# Side-chain substitutions in a minibinder against FliJ

The target, flagellar export protein FliJ from Alphaproteobacteria: MAHSMDKSVQKTRFAISELQKRISVLEATREDLERQIRKLNDSVPEDQVDPNAQKEGYVAYGSYANSVITRKANIRRSLDDITEQTQTLSADLRIALDALDSFERVRARRLAAKAEKAMQRRIG

The starting design, an 81-residue minibinder: SLPEEALEELREMLEESRDDPEGPEDKQAARDIAKLIMAEYERRLRQLRARGASPEAIARLARSRDLMAQQIARLVRDYLG

Here is the predicted structure of the unmutated complex.
């Protein structure tokens, strides 16, 4: 009879482990993208971009700077998406952690009640 | 399926808890299991929408979610009063 509660605990622990793995992958990807932005910032710092170059004509430097701006924008969109995904998985993880806590409290209580009942039978 | 299996586990737990004087903790456990089941449905709906699934596929899953919510509510009412 404790069999069904043990299965529920096991399933919930597996779900928690899978959620934690997916969140860890997202956090590693975020860190990599943030490193890429820092490298792009170092190659064309914002204070070195001439705002008038876009209006008066283009040189090879201006075209490169625009390509860096575009790539940084793409990475920022990816970072926004990763943040949203992480928030969603974190909410799922909290729900699974609450469920696990409840399962384990009920399981522990039922095991203690069985042990107390078995002890009473040996004394009586 | 996973939600249907989890519903069966909820039923079994509620039946066992009916004979258990610790009913209030079982009420909380039932609510937590229900949240877990519903979170799985919401996760699947998010996946379908993100993949651009047809409105018919999304509607079918949403109906299944709503039916599951009704089944959970009936179970909780029948066993916890």
């Amino acid at each position: 009879m404790a069999h069904s509660m043990d299965k529920s605990v096991q399933k919930t622990r597996f779900a928690i482990s899978e959620l934690q793995k997916r969140i860890s992958v997202l956090e590693a990807t975020r860190e990599d993208l943030e490193r890429q932005i820092r490298k792009l910032n170092d190659s064309v710092p914002e204070d070195q971009v001439d705002p008038n170059a876009q209006k008066e004509g283009y040189v090879a430097y201006g075209s490169y700077a625009n390509s860096v701006i575009t790539r940084k924008a793409n990475i920022r969109r990816s970072l926004d998406d990763i943040t949203e995904q992480t928030q969603t998985l974190s909410a799922d993880l909290r729900i699974a952690l609450d469920a696990l806590d409840s399962f384990e409290r009920v399981r522990a209580r039922r095991l203690a009640a069985k042990a107390e009942k078995a002890m009473q039978r040996r004394i009586g | 399926s996973l939600p249907e299996e989890a519903l069966e586990e909820l039923r079994e737990m509620l039946e066992e808890s009916r004979d258990d004087p610790e009913g209030p903790e079982d009420k909380q456990a039932a609510r937590d299991i229900a949240k877990l089941i519903m979170a799985e449905y919401e996760r699947r709906l998010r996946q379908l929408r993100a993949r651009g699934a047809s409105p018919e596929a999304i509607a079918r899953l949403a109906r299944s979610r709503d039916l599951m919510a009704q089944q959970i509510a009936r179970l909780v009412r029948d066993y916890l009063g």

The site lay on the target's helices. It included an N-terminal stretch from Ser4 to Lys11, a largely nonpolar strip from Ile95 to Phe103 with Asp92 at one end, and the basic pair Arg109 and Arg110. The binder approached it with its first two helices and the loop between them.

All structures and binding effects described here came from computation rather than measurement. Each trial made one substitution in the baseline, meaning the best design up to that point.

## Trial 1: Asp20→Leu

Introduced into the starting design, Asp20→Leu boosted predicted binding. In the binder's loop, Asp20 had formed salt bridges with target Arg109 and Arg110, whereas leucine made no lasting contact with the target.

The new contacts appeared in helix 1, where binder Glu5 settled against target Lys11, and binder Glu9 hydrogen-bonded to target Ser4 and the backbone of Met5. Releasing the loop may have let that helix sit better. Leu20 was carried forward in the new baseline.

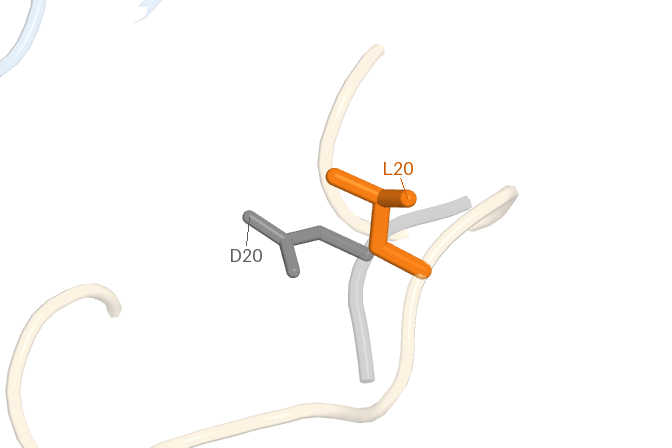
Asp20→Leu, with the old binder laid onto the new pose, the old side chain gray and the new one orange; target residues, blue in other close-ups, are too distant to be drawn. In every panel, a dashed line is a polar contact in that particular model; the text goes by what most predictions agree on, which may be fewer bonds.

## Trial 2: Lys35→Arg

The binder with Lys35→Arg was expected to bind less avidly than the baseline. Lysine at this helix 2 position only grazed target Ile95, and arginine did the same while keeping the positive charge. The contacts did not explain the loss, and Lys35 stayed.

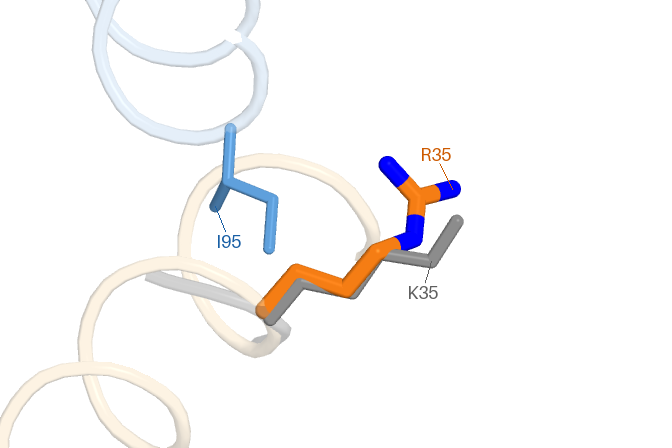
Lys35→Arg, shown with target Ile95.

## Trial 3: Arg43→Tyr

For Arg43→Tyr, the computed result was a loss of binding relative to the baseline. From helix 2, Arg43 had made light contact with target Leu19, Arg22 and Asp92, and tyrosine kept only a faint contact with Asp92. Removing a positive charge near that carboxylate may have cost more than was gained by easing repulsion from target Arg22. Arginine was retained.

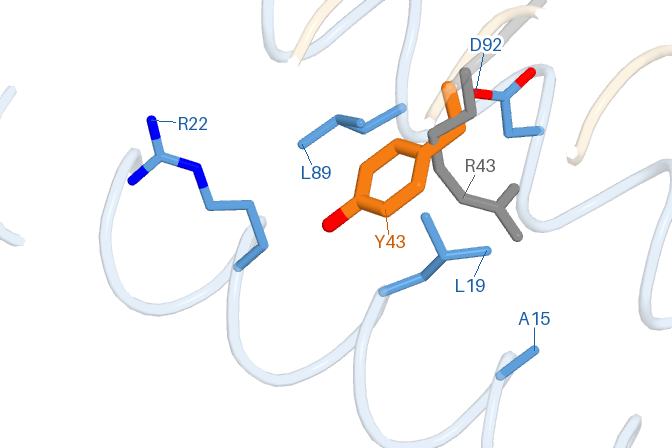
Arg43→Tyr, shown with target Ala15, Leu19, Arg22, Leu89 and Asp92.

## Trial 4: Ile33→Trp

With Ile33→Trp, binding was predicted to be poorer. Ile33 in helix 2 had rested against target Phe103, and the larger indole reached target Ser8 and Ala99 as well.

The pose shifted, however. Binder Glu9 traded its hydrogen bond with target Ser4 for one with Ser8, binder Met13 met target Met5, and binder Glu5 lost its packing against target Lys7 and Lys11. The extra bulk seemed to displace the binder more than it improved the fit, and the substitution was dropped.

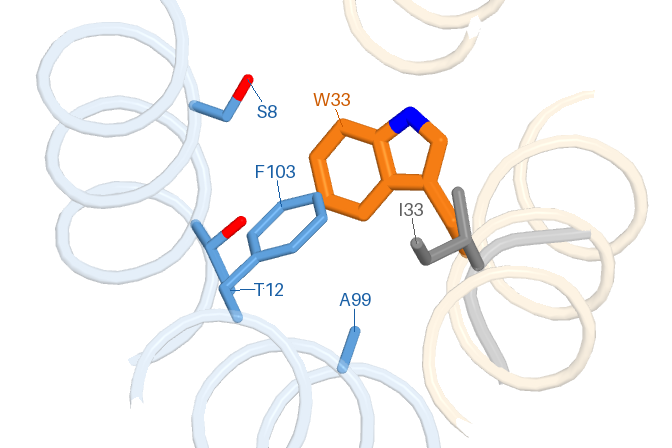
Ile33→Trp, shown with target Ser8, Thr12, Ala99 and Phe103.

## Trial 5: Asp32→His

The modelled effect of Asp32→His on binding was strongly unfavorable. Asp32 in helix 2 had hydrogen-bonded to target Ser102 and lain against target Asp98, despite their shared negative charge. Histidine removed that pairing, kept a hydrogen bond to Ser102 and added one to the backbone of Asp98.

Farther away, binder Met13 and Glu16 gained packing with target Arg110 and Met1, respectively, while binder Glu5 lost it with target Lys7. These contacts hardly accounted for so large a loss, although the ring may have been too bulky for the position. Asp32 stayed.

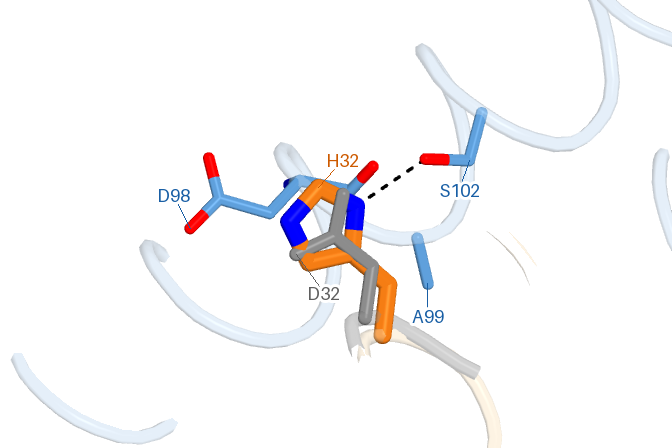
Asp32→His, shown with target Asp98, Ala99 and Ser102.

## Trial 6: Ser1→Gln

Swapped into the baseline, Ser1→Gln severely impaired predicted binding. The binder's N-terminal serine had only brushed target Lys11. Glutamine lay against that lysine, while binder Leu2 and Glu5 lost their packing with it, and Glu5 also with target Lys7.

The longer side chain may have displaced better partners for Lys11. New contacts from binder Glu9 to target Ser8 and from binder Met13 to target Arg110 evidently did not compensate, and Ser1 was kept.

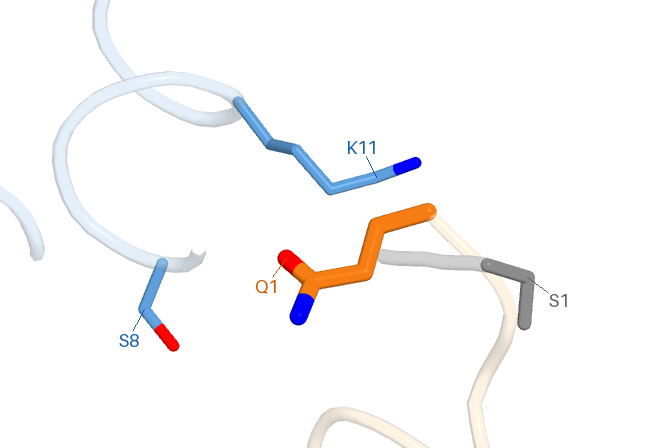
Ser1→Gln, shown with target Ser8 and Lys11.

## Trial 7: Ile33→Tyr

The Ile33→Tyr binder was expected to hold the target less tightly than the baseline. Tyrosine met target Phe103 as isoleucine had, but the pose moved. Binder Glu9 gained a salt bridge with target Lys11, binder Met13 reached target Met5, and the backbone of binder Pro21 hydrogen-bonded to target Arg109. Meanwhile, binder Leu2 and Glu5 lost their packing against the target's N-terminal lysines.

Both aromatic replacements thus disturbed helix 1, suggesting that the space beside Phe103 suited a smaller aliphatic side chain. Ile33 remained.

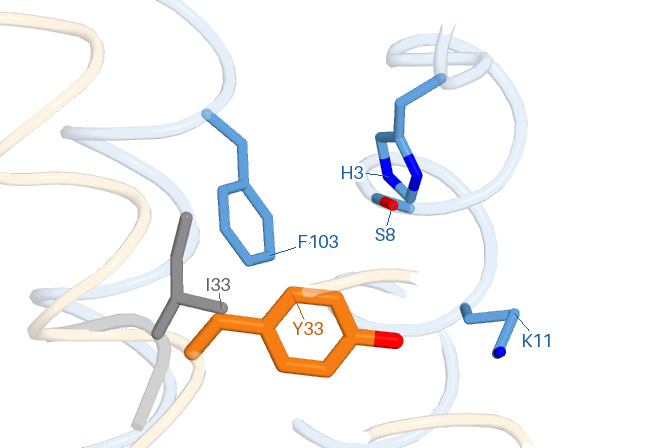
Ile33→Tyr, shown with target His3, Ser8, Lys11 and Phe103.

## Trial 8: Asp32→Gln

Computed binding for Asp32→Gln showed a large loss relative to the baseline. Glutamine lay across target Asp98, Ala99 and Ser102, and hydrogen-bonded to the backbone of Ala99 in place of Ser102. The pose shifted, bringing binder Met13 onto target Met5 but costing binder Leu2 and Glu5 their packing with target Lys11.

As with histidine, relieving the charge repulsion with a larger residue did not help, which pointed to a size limit here. The baseline was unchanged.

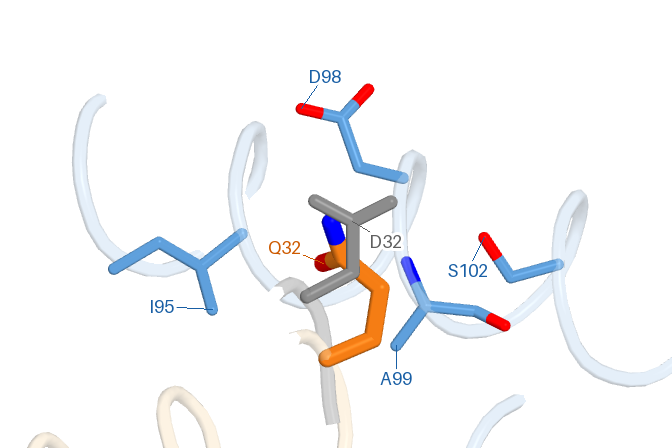
Asp32→Gln, shown with target Ile95, Asp98, Ala99 and Ser102.

## Trial 9: Leu36→Met

With Leu36→Met, predicted binding was poorer. Leu36 in helix 2 had covered target Ala96, Ala99 and Phe103. Methionine kept the latter two but exchanged Ala96 for target Thr12, and binder Glu5 lost its packing with target Lys7. Branched leucine probably fitted this alanine-lined surface better than the more flexible methionine, and it was retained.

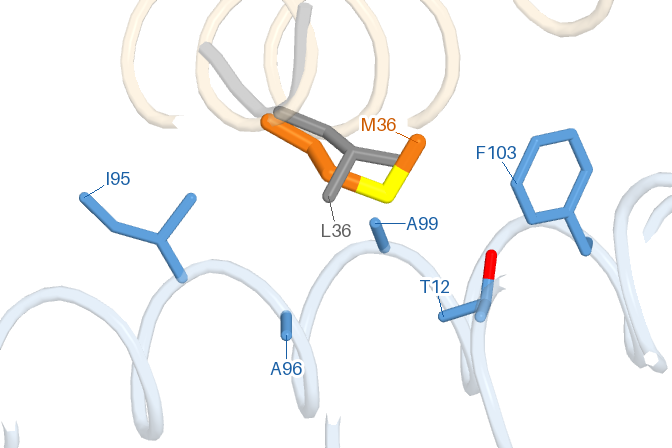
Leu36→Met, shown with target Thr12, Ile95, Ala96, Ala99 and Phe103.

## Trial 10: Leu36→Pro

The predicted effect of Leu36→Pro on binding was highly unfavorable. The variant could not be placed reliably on the target, so its contacts were unknown. Proline lacks the backbone amide hydrogen that a helix needs, and it probably distorted helix 2 while also removing leucine's cover of target Ala96, Ala99 and Phe103. Leu36 stayed.

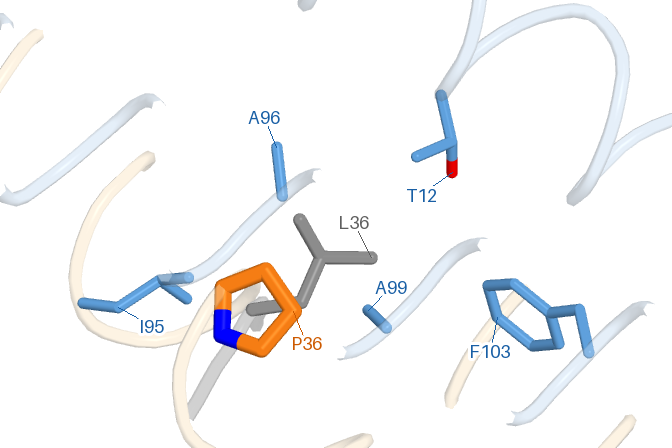
Leu36→Pro, with the variant laid onto the earlier design's pose beside target Thr12, Ile95, Ala96, Ala99 and Phe103.

## Trial 11: Glu16→Lys

Placed in the baseline, Glu16→Lys weakened modelled binding. Glu16 in helix 1 had lain against target Arg110 and formed a salt bridge with it. Lysine put a positive charge beside that arginine, and binder Leu2 also lost its packing with target Lys11. Turning attraction into repulsion was the likely cause, and glutamate was kept.

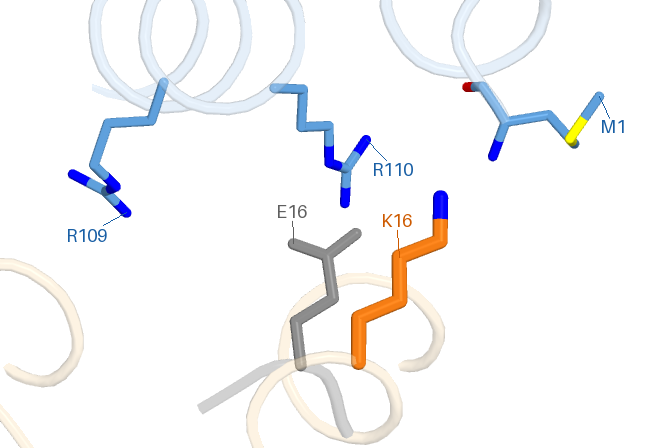
Glu16→Lys, shown with target Met1, Arg109 and Arg110.

## Trial 12: Met13→Ile

The binder with Met13→Ile was predicted to bind more avidly than the baseline. Both side chains rested on target Val106 from helix 1, and the only change elsewhere was a lost hydrogen bond between binder Glu12 and target Ser4.

The contacts therefore did not explain the gain. One possibility is that isoleucine, with fewer rotatable bonds, gave up less freedom on meeting the valine. Ile13 joined Leu20 in the new baseline.

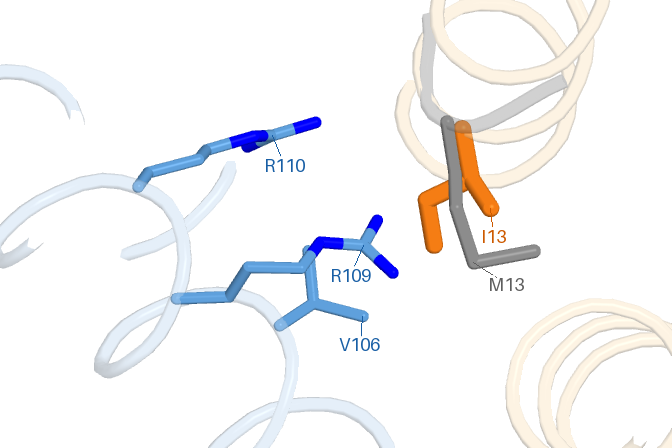
Met13→Ile, shown with target Val106, Arg109 and Arg110.

## Trial 13: Asp32→Asn

For Asp32→Asn, computed binding was roughly at parity with the baseline. Asparagine, close to aspartate in size and shape, preserved both the packing with target Asp98 and the hydrogen bond to target Ser102.

Removing the negative charge brought no clear benefit. Together with the histidine and glutamine results, this suggested that size mattered more than charge at this position. The baseline kept Asp32.

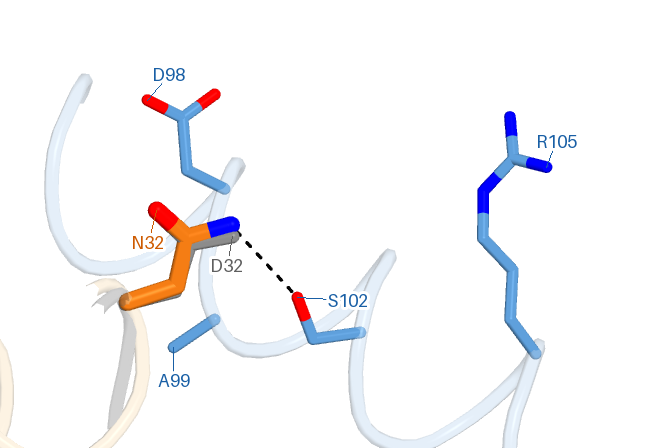
Asp32→Asn, shown with target Asp98, Ala99, Ser102 and Arg105.

## Trial 14: Ala6→Lys

With Ala6→Lys, binding was expected to be much poorer. Ala6 in helix 1 had lightly touched target Ser8 and Phe103, whereas lysine found no stable partner and the pose changed.

Binder Glu9 gained a salt bridge with target Lys11, and binder Ile13 gained contacts with target Met5 and Arg110. However, binder Leu2 lost its packing with Lys11, and binder Glu5 lost its packing with target Lys7 and its backbone hydrogen bond to Ser8. Alanine probably occupied a gap too narrow for a long, charged side chain, and it was retained.

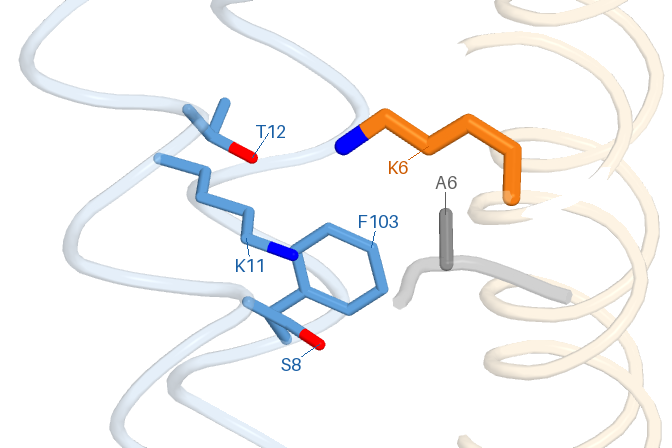
Ala6→Lys, shown with target Ser8, Lys11, Thr12 and Phe103.

## Trial 15: Glu12→Ala

The modelled effect of Glu12→Ala on binding was essentially null. Glu12 in helix 1 had formed a salt bridge with target Arg110, which alanine scarcely reached. That bridge may have been dispensable because binder Glu9 and Glu16 also paired with Arg110 in the baseline. The substitution was not carried forward.

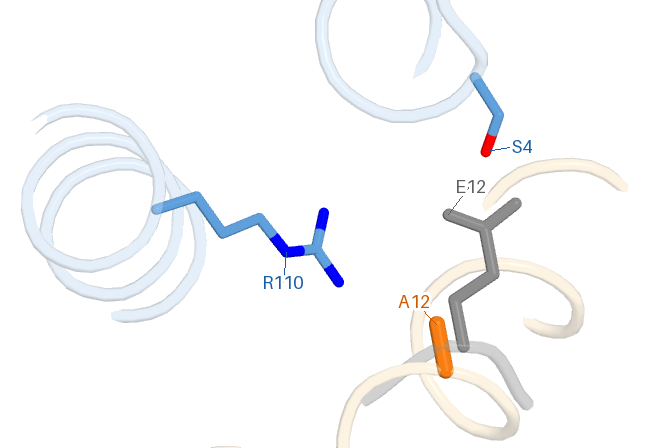
Glu12→Ala, shown with target Ser4 and Arg110.

## Trial 16: Lys35→Tyr

Introduced into the baseline, Lys35→Tyr sharply reduced predicted binding. Lysine had made only glancing contact with target Ile95, yet the tyrosine variant gave no dependable model of the complex. As with arginine at this position, the contacts offered no explanation. Lys35 stayed.

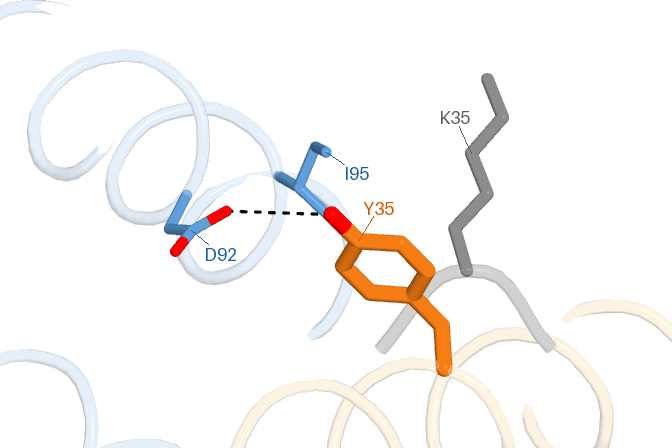
Lys35→Tyr, shown with target Asp92 and Ile95.

## The final design

The best design overall combined Asp20→Leu and Met13→Ile: SLPEEALEELREILEESRDLPEGPEDKQAARDIAKLIMAEYERRLRQLRARGASPEAIARLARSRDLMAQQIARLVRDYLG

Its predicted binding was far better than that of the starting design, and its interface was modelled with confidence.

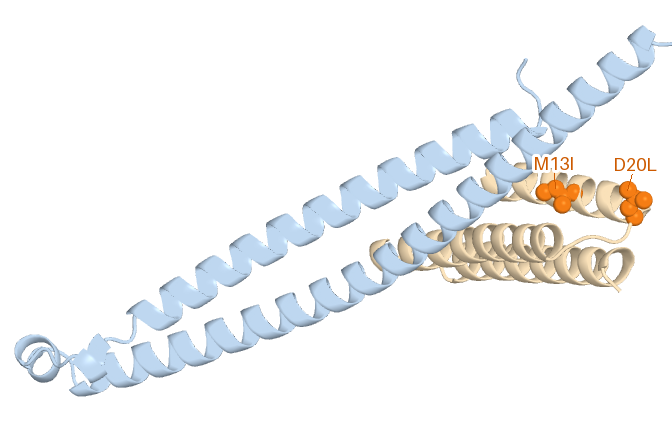
The whole final complex, with the target pale blue, the binder pale orange and the side chains from Asp20→Leu and Met13→Ile as orange spheres.

## What this target wants from a binder

The predictions favored medium-sized aliphatic side chains along the target's nonpolar strip: binder Ile13 on target Val106, Ile33 on Phe103, and Leu36 across Ala96, Ala99 and Phe103. Binder Ala39 extended this surface onto target Ile95, although it was never varied. At binder position 32, a short polar residue, Asp or Asn, suited the hydrogen bond to target Ser102.

Around that core, the predictions favored complementary charge, with binder Glu16 facing target Arg109 and Arg110, and binder Arg43 facing target Asp92. The final model also held untested salt bridges from binder Glu5, Glu9, Asp26 and Arg46 to target Lys11, Arg110, Arg109 and Asp92, respectively. Not every bridge was needed, since binder position 12 tolerated alanine and position 20 did better with leucine than with aspartate.

The changes to avoid in the binder were aromatic rings at position 33, larger side chains at 1, 6 and 32, a positive charge at 16, methionine or proline at 36, tyrosine at 43, and arginine or tyrosine in place of Lys35. Many of the variants predicted to bind less well gained new contacts while loosening the hold of binder Leu2 or Glu5 on target Lys7 and Lys11. The predictions generally favored side chains that fitted without disturbing that end of helix 1.